The target is the N-terminal domain of the thiol:disulfide interchange protein DsbD from Acidobacteriota. Its site combines an exposed strand edge, a neighbouring hydrophobic surface and nearby loops. The binder is a 67-residue minibinder. Structures and outcomes here are computed rather than measured, with effects on binding judged from predicted complexes.

Target sequence: MEPAARGSSFQIAVVMNIRPGFHVNAREKSEEYLIATDLKAQLPSGFRSGEVVYPKGKLEAFAFSKKPLNVYQGTVILRLPVDALATAPPGEQHIPLKLRYQACSTELCLPPTTLPLDAAVNIAASASEARPAHSEIFSHR

Starting binder: QYSYFDAVDDLEDGYHFFYADVDEDDGEYDLTLYYRNEDGDIISRVFPLDEDEIKQYYLIVRVLILQ

This is the structural model for those sequences.
């Protein structure tokens, strides 16, 4: 992965591949007692994030529920925009994430789980190490 | 307790994980992980699993940096 410059932005994409026959509750859950999909980041010093962008779920009917549930199935991508601030340390930086989700089969729901994840990003030591597409931005450094 | 892929490592030589699939035949399961390089060449790795093993892989999670 090519280094990111200080003052630049990137996205952390969390890709969930859900086995056929299973689903997870969407961010906008159908029932109060269900646990929605939730992604949180613990940003280290030098980084700032926007809000997580969640896809729309799809209403589906299941034998264990009288009402349709708003769910994710198949491939689901959660996106977190992140800014590397001027104070971001150089080198390989790690952004811990926690993905909370509740998976169900077609017949029953499993207990909710919090999954620790890690996003690794390499921060350029100087503007000369940053991606060439941003050279105009860095010409005064 | 449930087992998951919370992240799938890339392979050497620039092959990046991008997709997983499970195929079932008469109680035997194959978990196939797919990887792609910058040129779009695709390779796979197949892991034969029994019913108890495959039940633990209902979710595979990958974390990517997009620029």
């Amino acid at each position: 992965m090519e280094p990111a410059a200080r003052g630049s932005s990137f996205q952390i994409a969390v890709v969930m591949n859900i086995r056929p026959g299973f689903h997870v509750n969407a961010r906008e859950k159908s029932e109060e007692y269900l646990i929605a999909t939730d992604l949180k980041a613990q940003l280290p010093s030098g980084f700032r994030s926007g809000e997580v962008v969640y896809p729309k779920g799809k209403l589906e009917a299941f034998a264990f529920s009288k009402k349709p549930l708003n769910v994710y199935q198949g491939t689901v991508i959660l996106r977190l925009p992140v800014d590397a601030l001027a104070t971001a340390p150089p080198g390989e930086q790690h952004i811990p994430l926690k993905l909370r989700y509740q998976a169900c089969s077609t017949e029953l729901c499993l207990p909710p789980t919090t999954l620790p994840l890690d996003a690794a990003v390499n921060i350029a030591a100087s503007a000369s190490e940053a991606r060439p597409a941003h050279s105009e931005i860095f010409s005064h450094r | 307790q449930y087992s998951y892929f919370d992240a799938v490592d890339d392979l050497e030589d620039g092959y990046h994980f991008f997709y997983a699939d499970v195929d079932e035949d008469d109680g035997e399961y194959d978990l196939t992980l797919y990887y792609r390089n910058e040129d779009g060449d695709i390779i796979s790795r197949v892991f034969p699993l029994d019913e108890d093993e495959i039940k633990q892989y209902y979710l595979i999670v990958r974390v990517l940096i997009l620029q």

At the start, the binder's fourth strand and the preceding loop pair through backbone hydrogen bonds with target Q11, A13, V15, N17 and R19. Binder V61, V63 and I65 pack against a target surface that includes F10, L99, L115, L117 and V121.

## Trial 1

The predicted effect of F5E/I65M on binding is negative, and no reliable pose emerges. I65 had nestled against target M1, F10, A120 and V121, while F5 only grazed target L115. Flexible methionine may fit less well, or glutamate may disturb the first helix. The starting design remains the baseline.

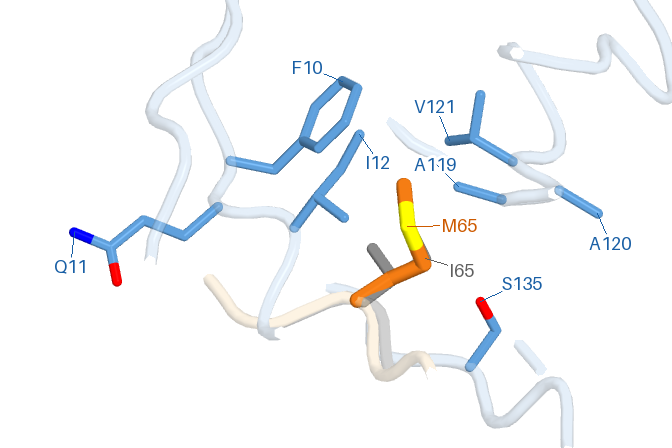
I65M near target F10, A120 and V121, with the old side chain gray, the new one orange and target residues blue. Throughout, dashed lines are the polar contacts of just the one model drawn; only those that persist from model to model count as bonds in the text.

## Trial 2

Judged against the baseline, Y2F/Y4L/F17M/I60P confers diminished predicted binding. Of these residues, only I60 had a firm contact, a backbone hydrogen bond with target N17. The variant cannot be placed confidently, so the cause stays open and the baseline stands.

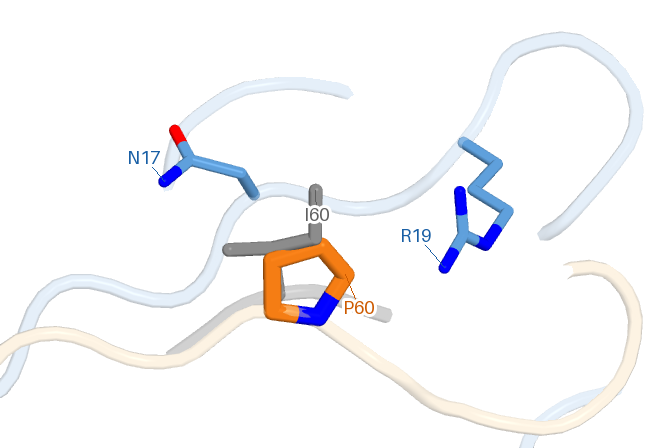
I60P beside target N17 and R19.

## Trial 3

Predicted binding under A20S/Y35F/Y57F/I60P is greatly improved, and this becomes the baseline. The pose shifts. Y57 had only brushed target R19, whereas F57 settles among target F22, A103, C104, S105, L108 and L110, a largely nonpolar patch that plausibly suits a ring without a hydroxyl.

S20 adds hydrogen bonds to the backbone of target C109 and L110. P60 keeps the bond with target N17 and packs against it and R19, so proline can be accommodated here. F35 makes no lasting contact, and Y58 gives up some of its own. No single mutation can claim the gain.

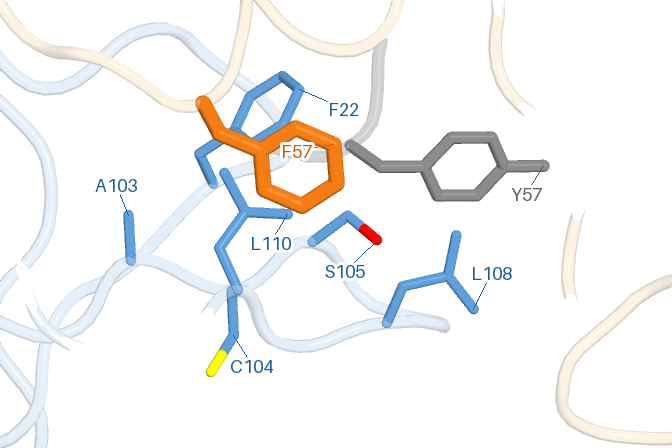
Y57F among target F22, A103, L108 and L110, with the old binder laid onto the new pose.

## Trial 4

With Y4F/V61I in the binder, predicted affinity holds about level. I61 keeps valine's contacts with target L99, L115 and L117 and also reaches M16, suggesting room for another methyl group. Position 4 trades target F64 for L108. Neither mutation is kept.

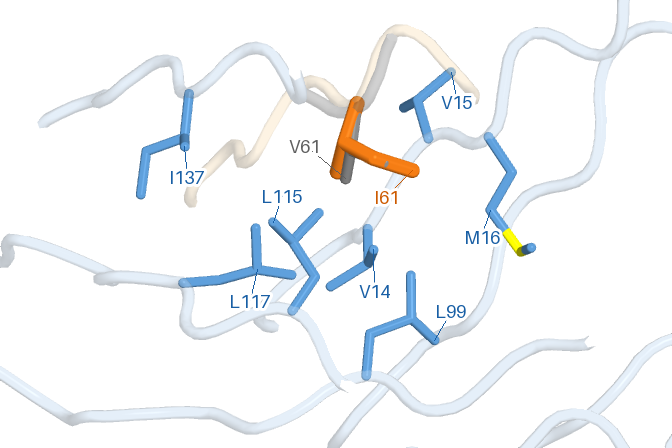
V61I near target M16, L99, L115 and L117.

## Trial 5

R62K/L66F comes out as a roughly equivalent binder in the prediction. The backbone bonds to target V15 and Q11 survive, as one would expect of interactions that need no particular side chain. F66 adds packing on target Q11 without evident benefit, and the baseline is unchanged.

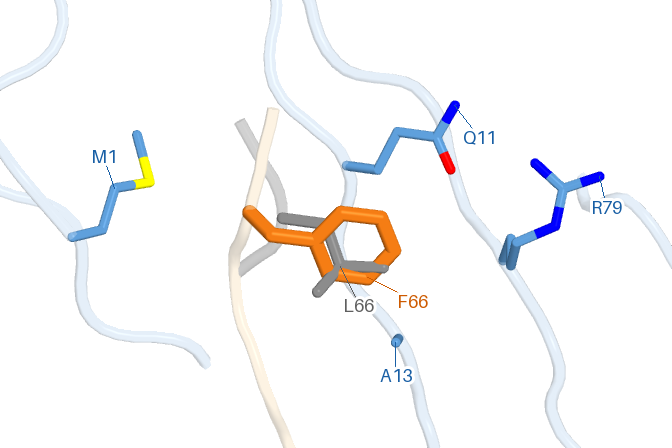
L66F beside target Q11 and A13.

## Trial 6

In this binder, F5W/L31R/L59P/Q67W sharply reduces predicted binding. The pose changes, and although W67 packs widely around target F10 and V121, much is lost. P59 gives up leucine's packing on target M16, I18 and Y101, and its backbone bond to Y101, perhaps because proline lacks an amide hydrogen. R31 keeps target L108 but loses C109 and L110, and W5 leaves target F64.

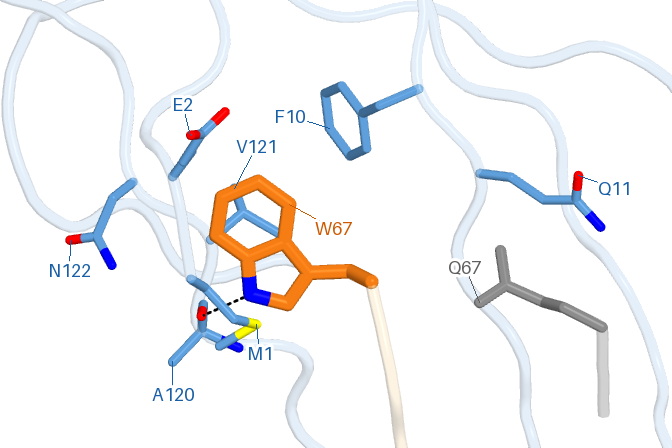
Q67W near target M1, F10 and V121, with the old binder laid onto the new pose.

## Trial 7

The modelled effect of S20I/Y58R/I65L/L66M on binding is strongly negative. I20 touches target P111 but has no hydroxyl to bond to the backbone of target C109 and L110. R58 loses tyrosine's packing on target L110 and T113. L65 and M66 keep most earlier contacts, which points tentatively to positions 20 and 58.

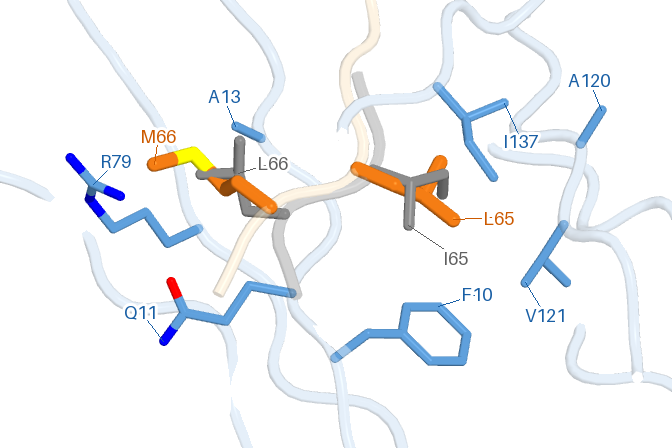
I65L/L66M near target F10, Q11, A13 and V121.

## Trial 8

Against the baseline, F17L/V22M/L33H/F47W gives weaker predicted binding. L17 and M22 lose their predecessors' contacts with target C109 and P111, respectively. H33 and W47 still meet target L108, though polar histidine and bulky tryptophan may fit there less comfortably.

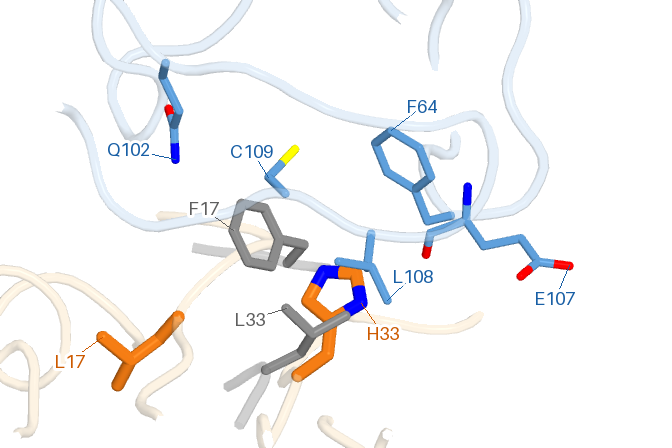
L33H/F17L near target L108 and C109.

## Trial 9

Binding under V8I/D13E/L64E/L66F is predicted to be severely impaired, with no dependable pose. V8 had packed on target F64, and binder L64 had paired with target A13. Since L66F was tolerated in trial 5, suspicion falls on the others, particularly glutamate, which is charged and a poorer strand former than leucine.

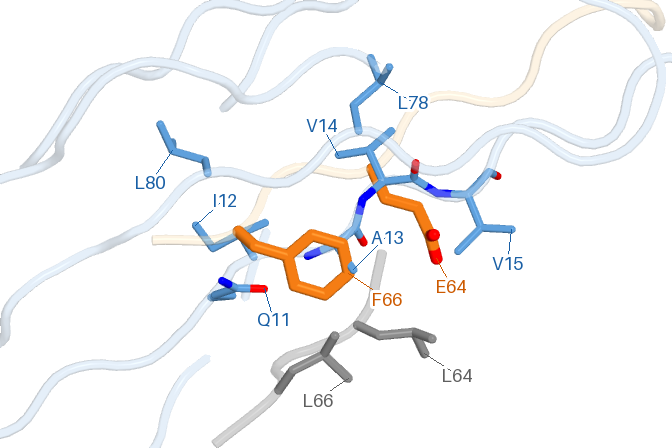
L66F/L64E near target Q11, A13 and V15, with the variant laid onto the earlier design's pose.

## Trial 10

When you put F17L/V22L into the binder, predicted affinity rises, and the pair joins the baseline. L17 and L22 retain the contacts with target C109 and P111. S20 gains packing on target P111 but loses its bond to L110, and Y4 leaves target E107. These small changes do not clearly explain the gain. F17L also appeared in trial 8, so its accompanying mutations evidently matter.

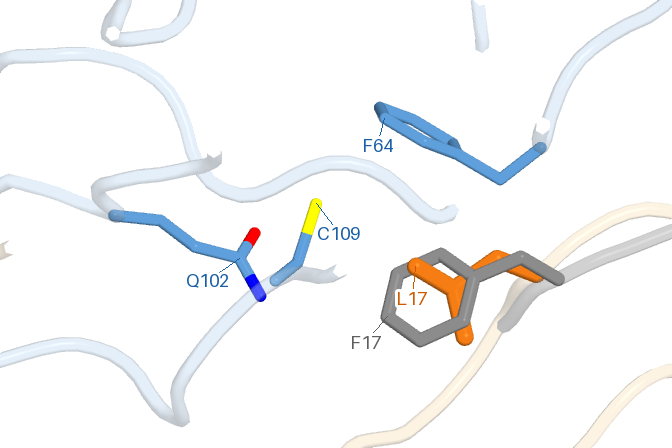
F17L near target F64, Q102 and C109.

## Trial 11

The prediction for D9W/L31A/L59F/L64F is an impaired binder. A31 seems too short to replace leucine against target L108, C109 and L110. F59 reaches target R19 and V24 but loses M16 and the backbone bond to Y101. Binder F64 adds packing on target V15, while W9 finds no stable partner.

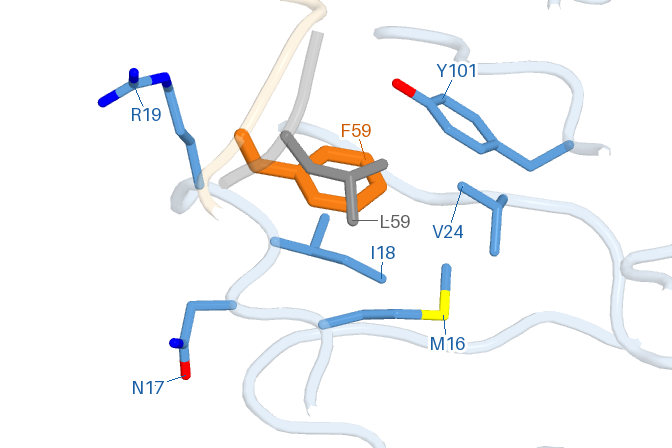
L59F among target M16, I18, V24 and Y101.

## Trial 12

D13N/L33K/L64I/L66G is predicted to reduce binding substantially. The strand pairing survives, but G66 loses leucine's packing on target A13 and may loosen the strand. K33 gains a hydrogen bond to the backbone of target E107, yet puts a charge beside target L108. N13 remains peripheral, and contacts with target Y33 and C109 disappear elsewhere.

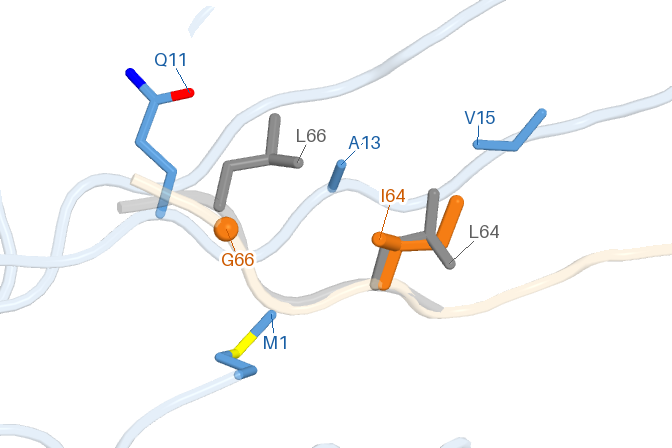
L64I/L66G beside target Q11, A13 and V15.

## Trial 13

The computed effect of F5H/F18Q/L31V/I65K on binding is negative. Packing thins at every mutated position: H5 leaves target E107, Q18 scarcely reaches target Y33, and V31 retains only target L110. K65 bonds to the backbone of target E2 but loses M1 and A120, probably a poor trade on a hydrophobic surface.

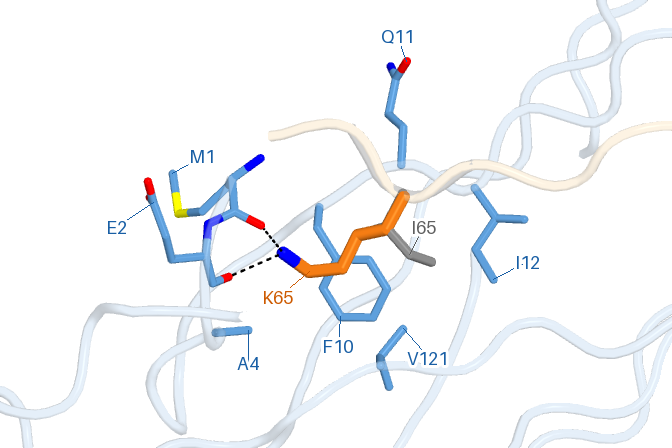
I65K near target E2, F10 and V121.

## Trial 14

Compared with the baseline, K55R/Q56T confers much weaker predicted binding. Q56 had packed on target F22 and bonded through its backbone to target R19. T56 instead meets target L115, while R55 bonds to target Y101. Y58 also loses its bond to target R19, suggesting that the end of the second helix has moved, perhaps because branched threonine suits helices poorly.

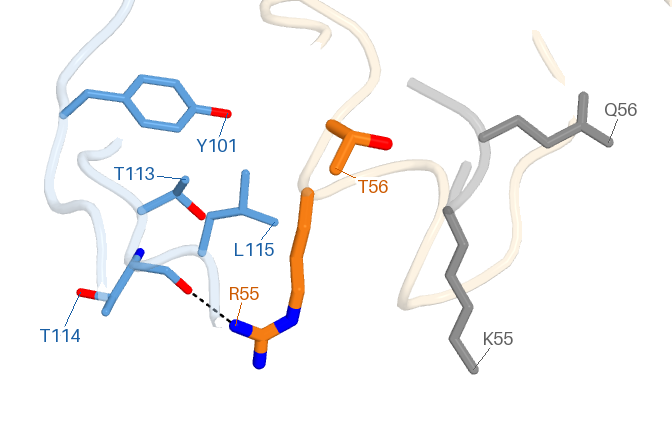
Q56T/K55R near target Y101 and L115, with the old binder laid onto the new pose.

## Trial 15

Predicted binding under S20A/K55G/Q56T/F57L is badly impaired, and the binder has no convincing placement. Alanine removes the hydroxyl that bonded to target C109, and leucine replaces the ring lying among target F22, L108 and L110. Glycine and threonine may also weaken the helix.

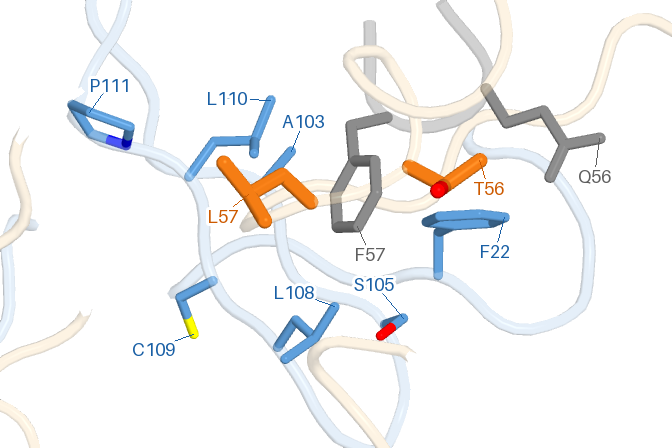
F57L/Q56T near target F22, L108 and L110, with the variant laid onto the earlier design's pose.

## Trial 16

With K55D/L59R, predicted affinity falls steeply and the pose becomes uncertain. K55 had little contact with the target, whereas L59 packed against target M16, I18 and Y101. Burying arginine there would probably be costly, though aspartate could also unsettle the helix.

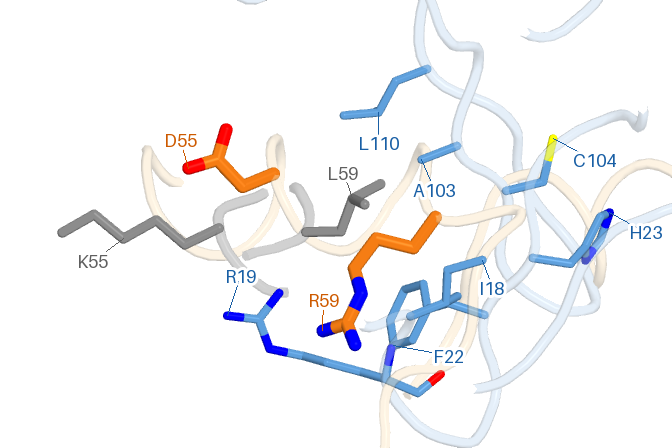
L59R/K55D near target I18, R19 and F22, with the variant laid onto the earlier design's pose.

## Trial 17

Y4F/F18N/F57Y/R62L is modelled as a much poorer binder, without a trustworthy pose. F57Y returns a hydroxyl to the patch around target A103 and L110, and F18N removes the ring that met target Y33. Either could matter, as could R62L in the paired strand; Y4F was tolerated in trial 4.

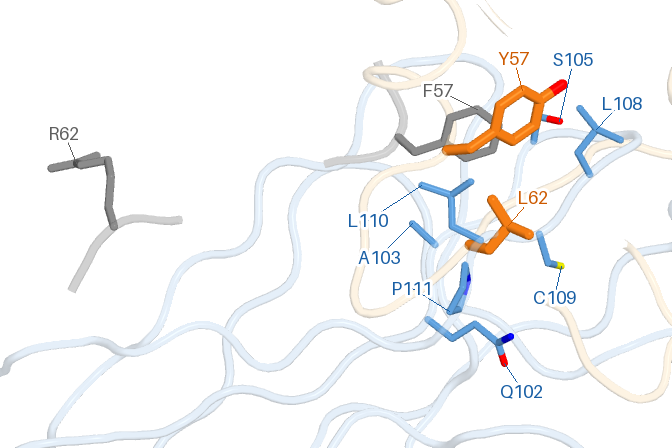
F57Y/R62L near target A103, L108 and L110, with the variant laid onto the earlier design's pose.

## Trial 18

In this binder, K55Y/Q56E/V61P/L64M reduces predicted binding. Y55 gains a backbone bond to target R19, and E56, P61 and M64 keep their predecessors' contacts. However, L59 and P60 lose their backbone bonds to target Y101 and N17, so a second consecutive proline may distort the entry to the strand.

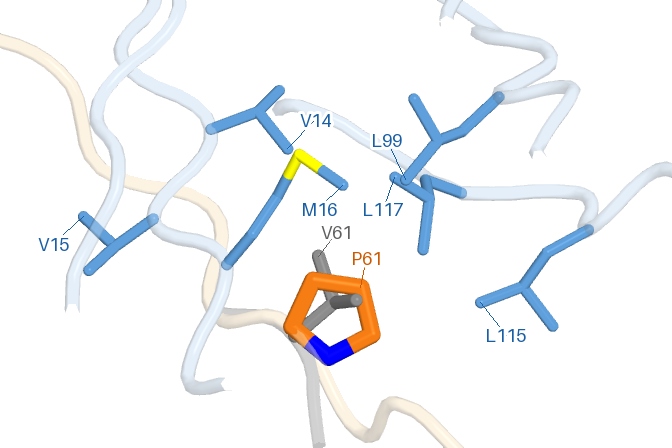
V61P near target L99, L115 and L117.

## What the target wants

The best design comes from trial 10 and carries F17L/A20S/V22L/Y35F/Y57F/I60P. It has a confidently modelled interface and is predicted to bind far better than the start.

Final binder: QYSYFDAVDDLEDGYHLFYSDLDEDDGEYDLTLYFRNEDGDIISRVFPLDEDEIKQFYLPVRVLILQ

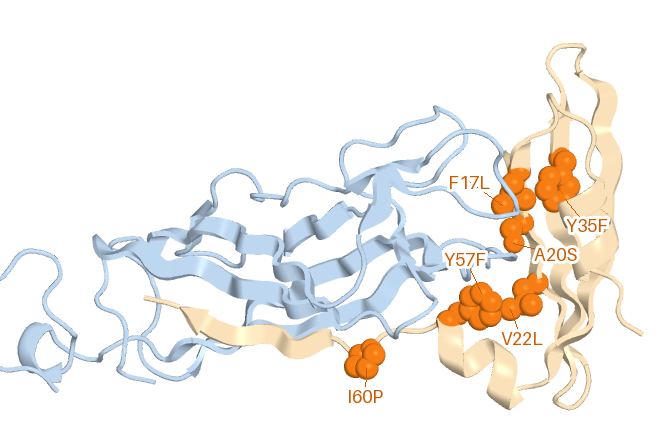
The final complex, with the target pale blue, the binder pale orange and side chains that differ from the start as orange spheres.

The predictions favor a binder that pairs with the target's strand edge through positions 60, 62, 64 and 66. Side chains there have some latitude, with lysine tolerated at 62 and phenylalanine at 66. The intervening positions 61, 63 and 65 suit branched hydrophobic residues, and L59 fits against target M16, I18 and Y101.

They also favor enclosing the target's L108 to P111 loop with phenylalanine at 57, leucines at 17, 22, 31 and 33, and a serine at 20 to bond to its backbone. Q56 against target F22, Y58 against target L110 and F18 against target Y33 complete the surface.

Because every trial combines mutations, the warnings are inferences: avoid charges at 31, 33, 59, 64 and 65, smaller side chains at 31 and 57, threonine at 56, proline at 59 or 61, and glycine at 66.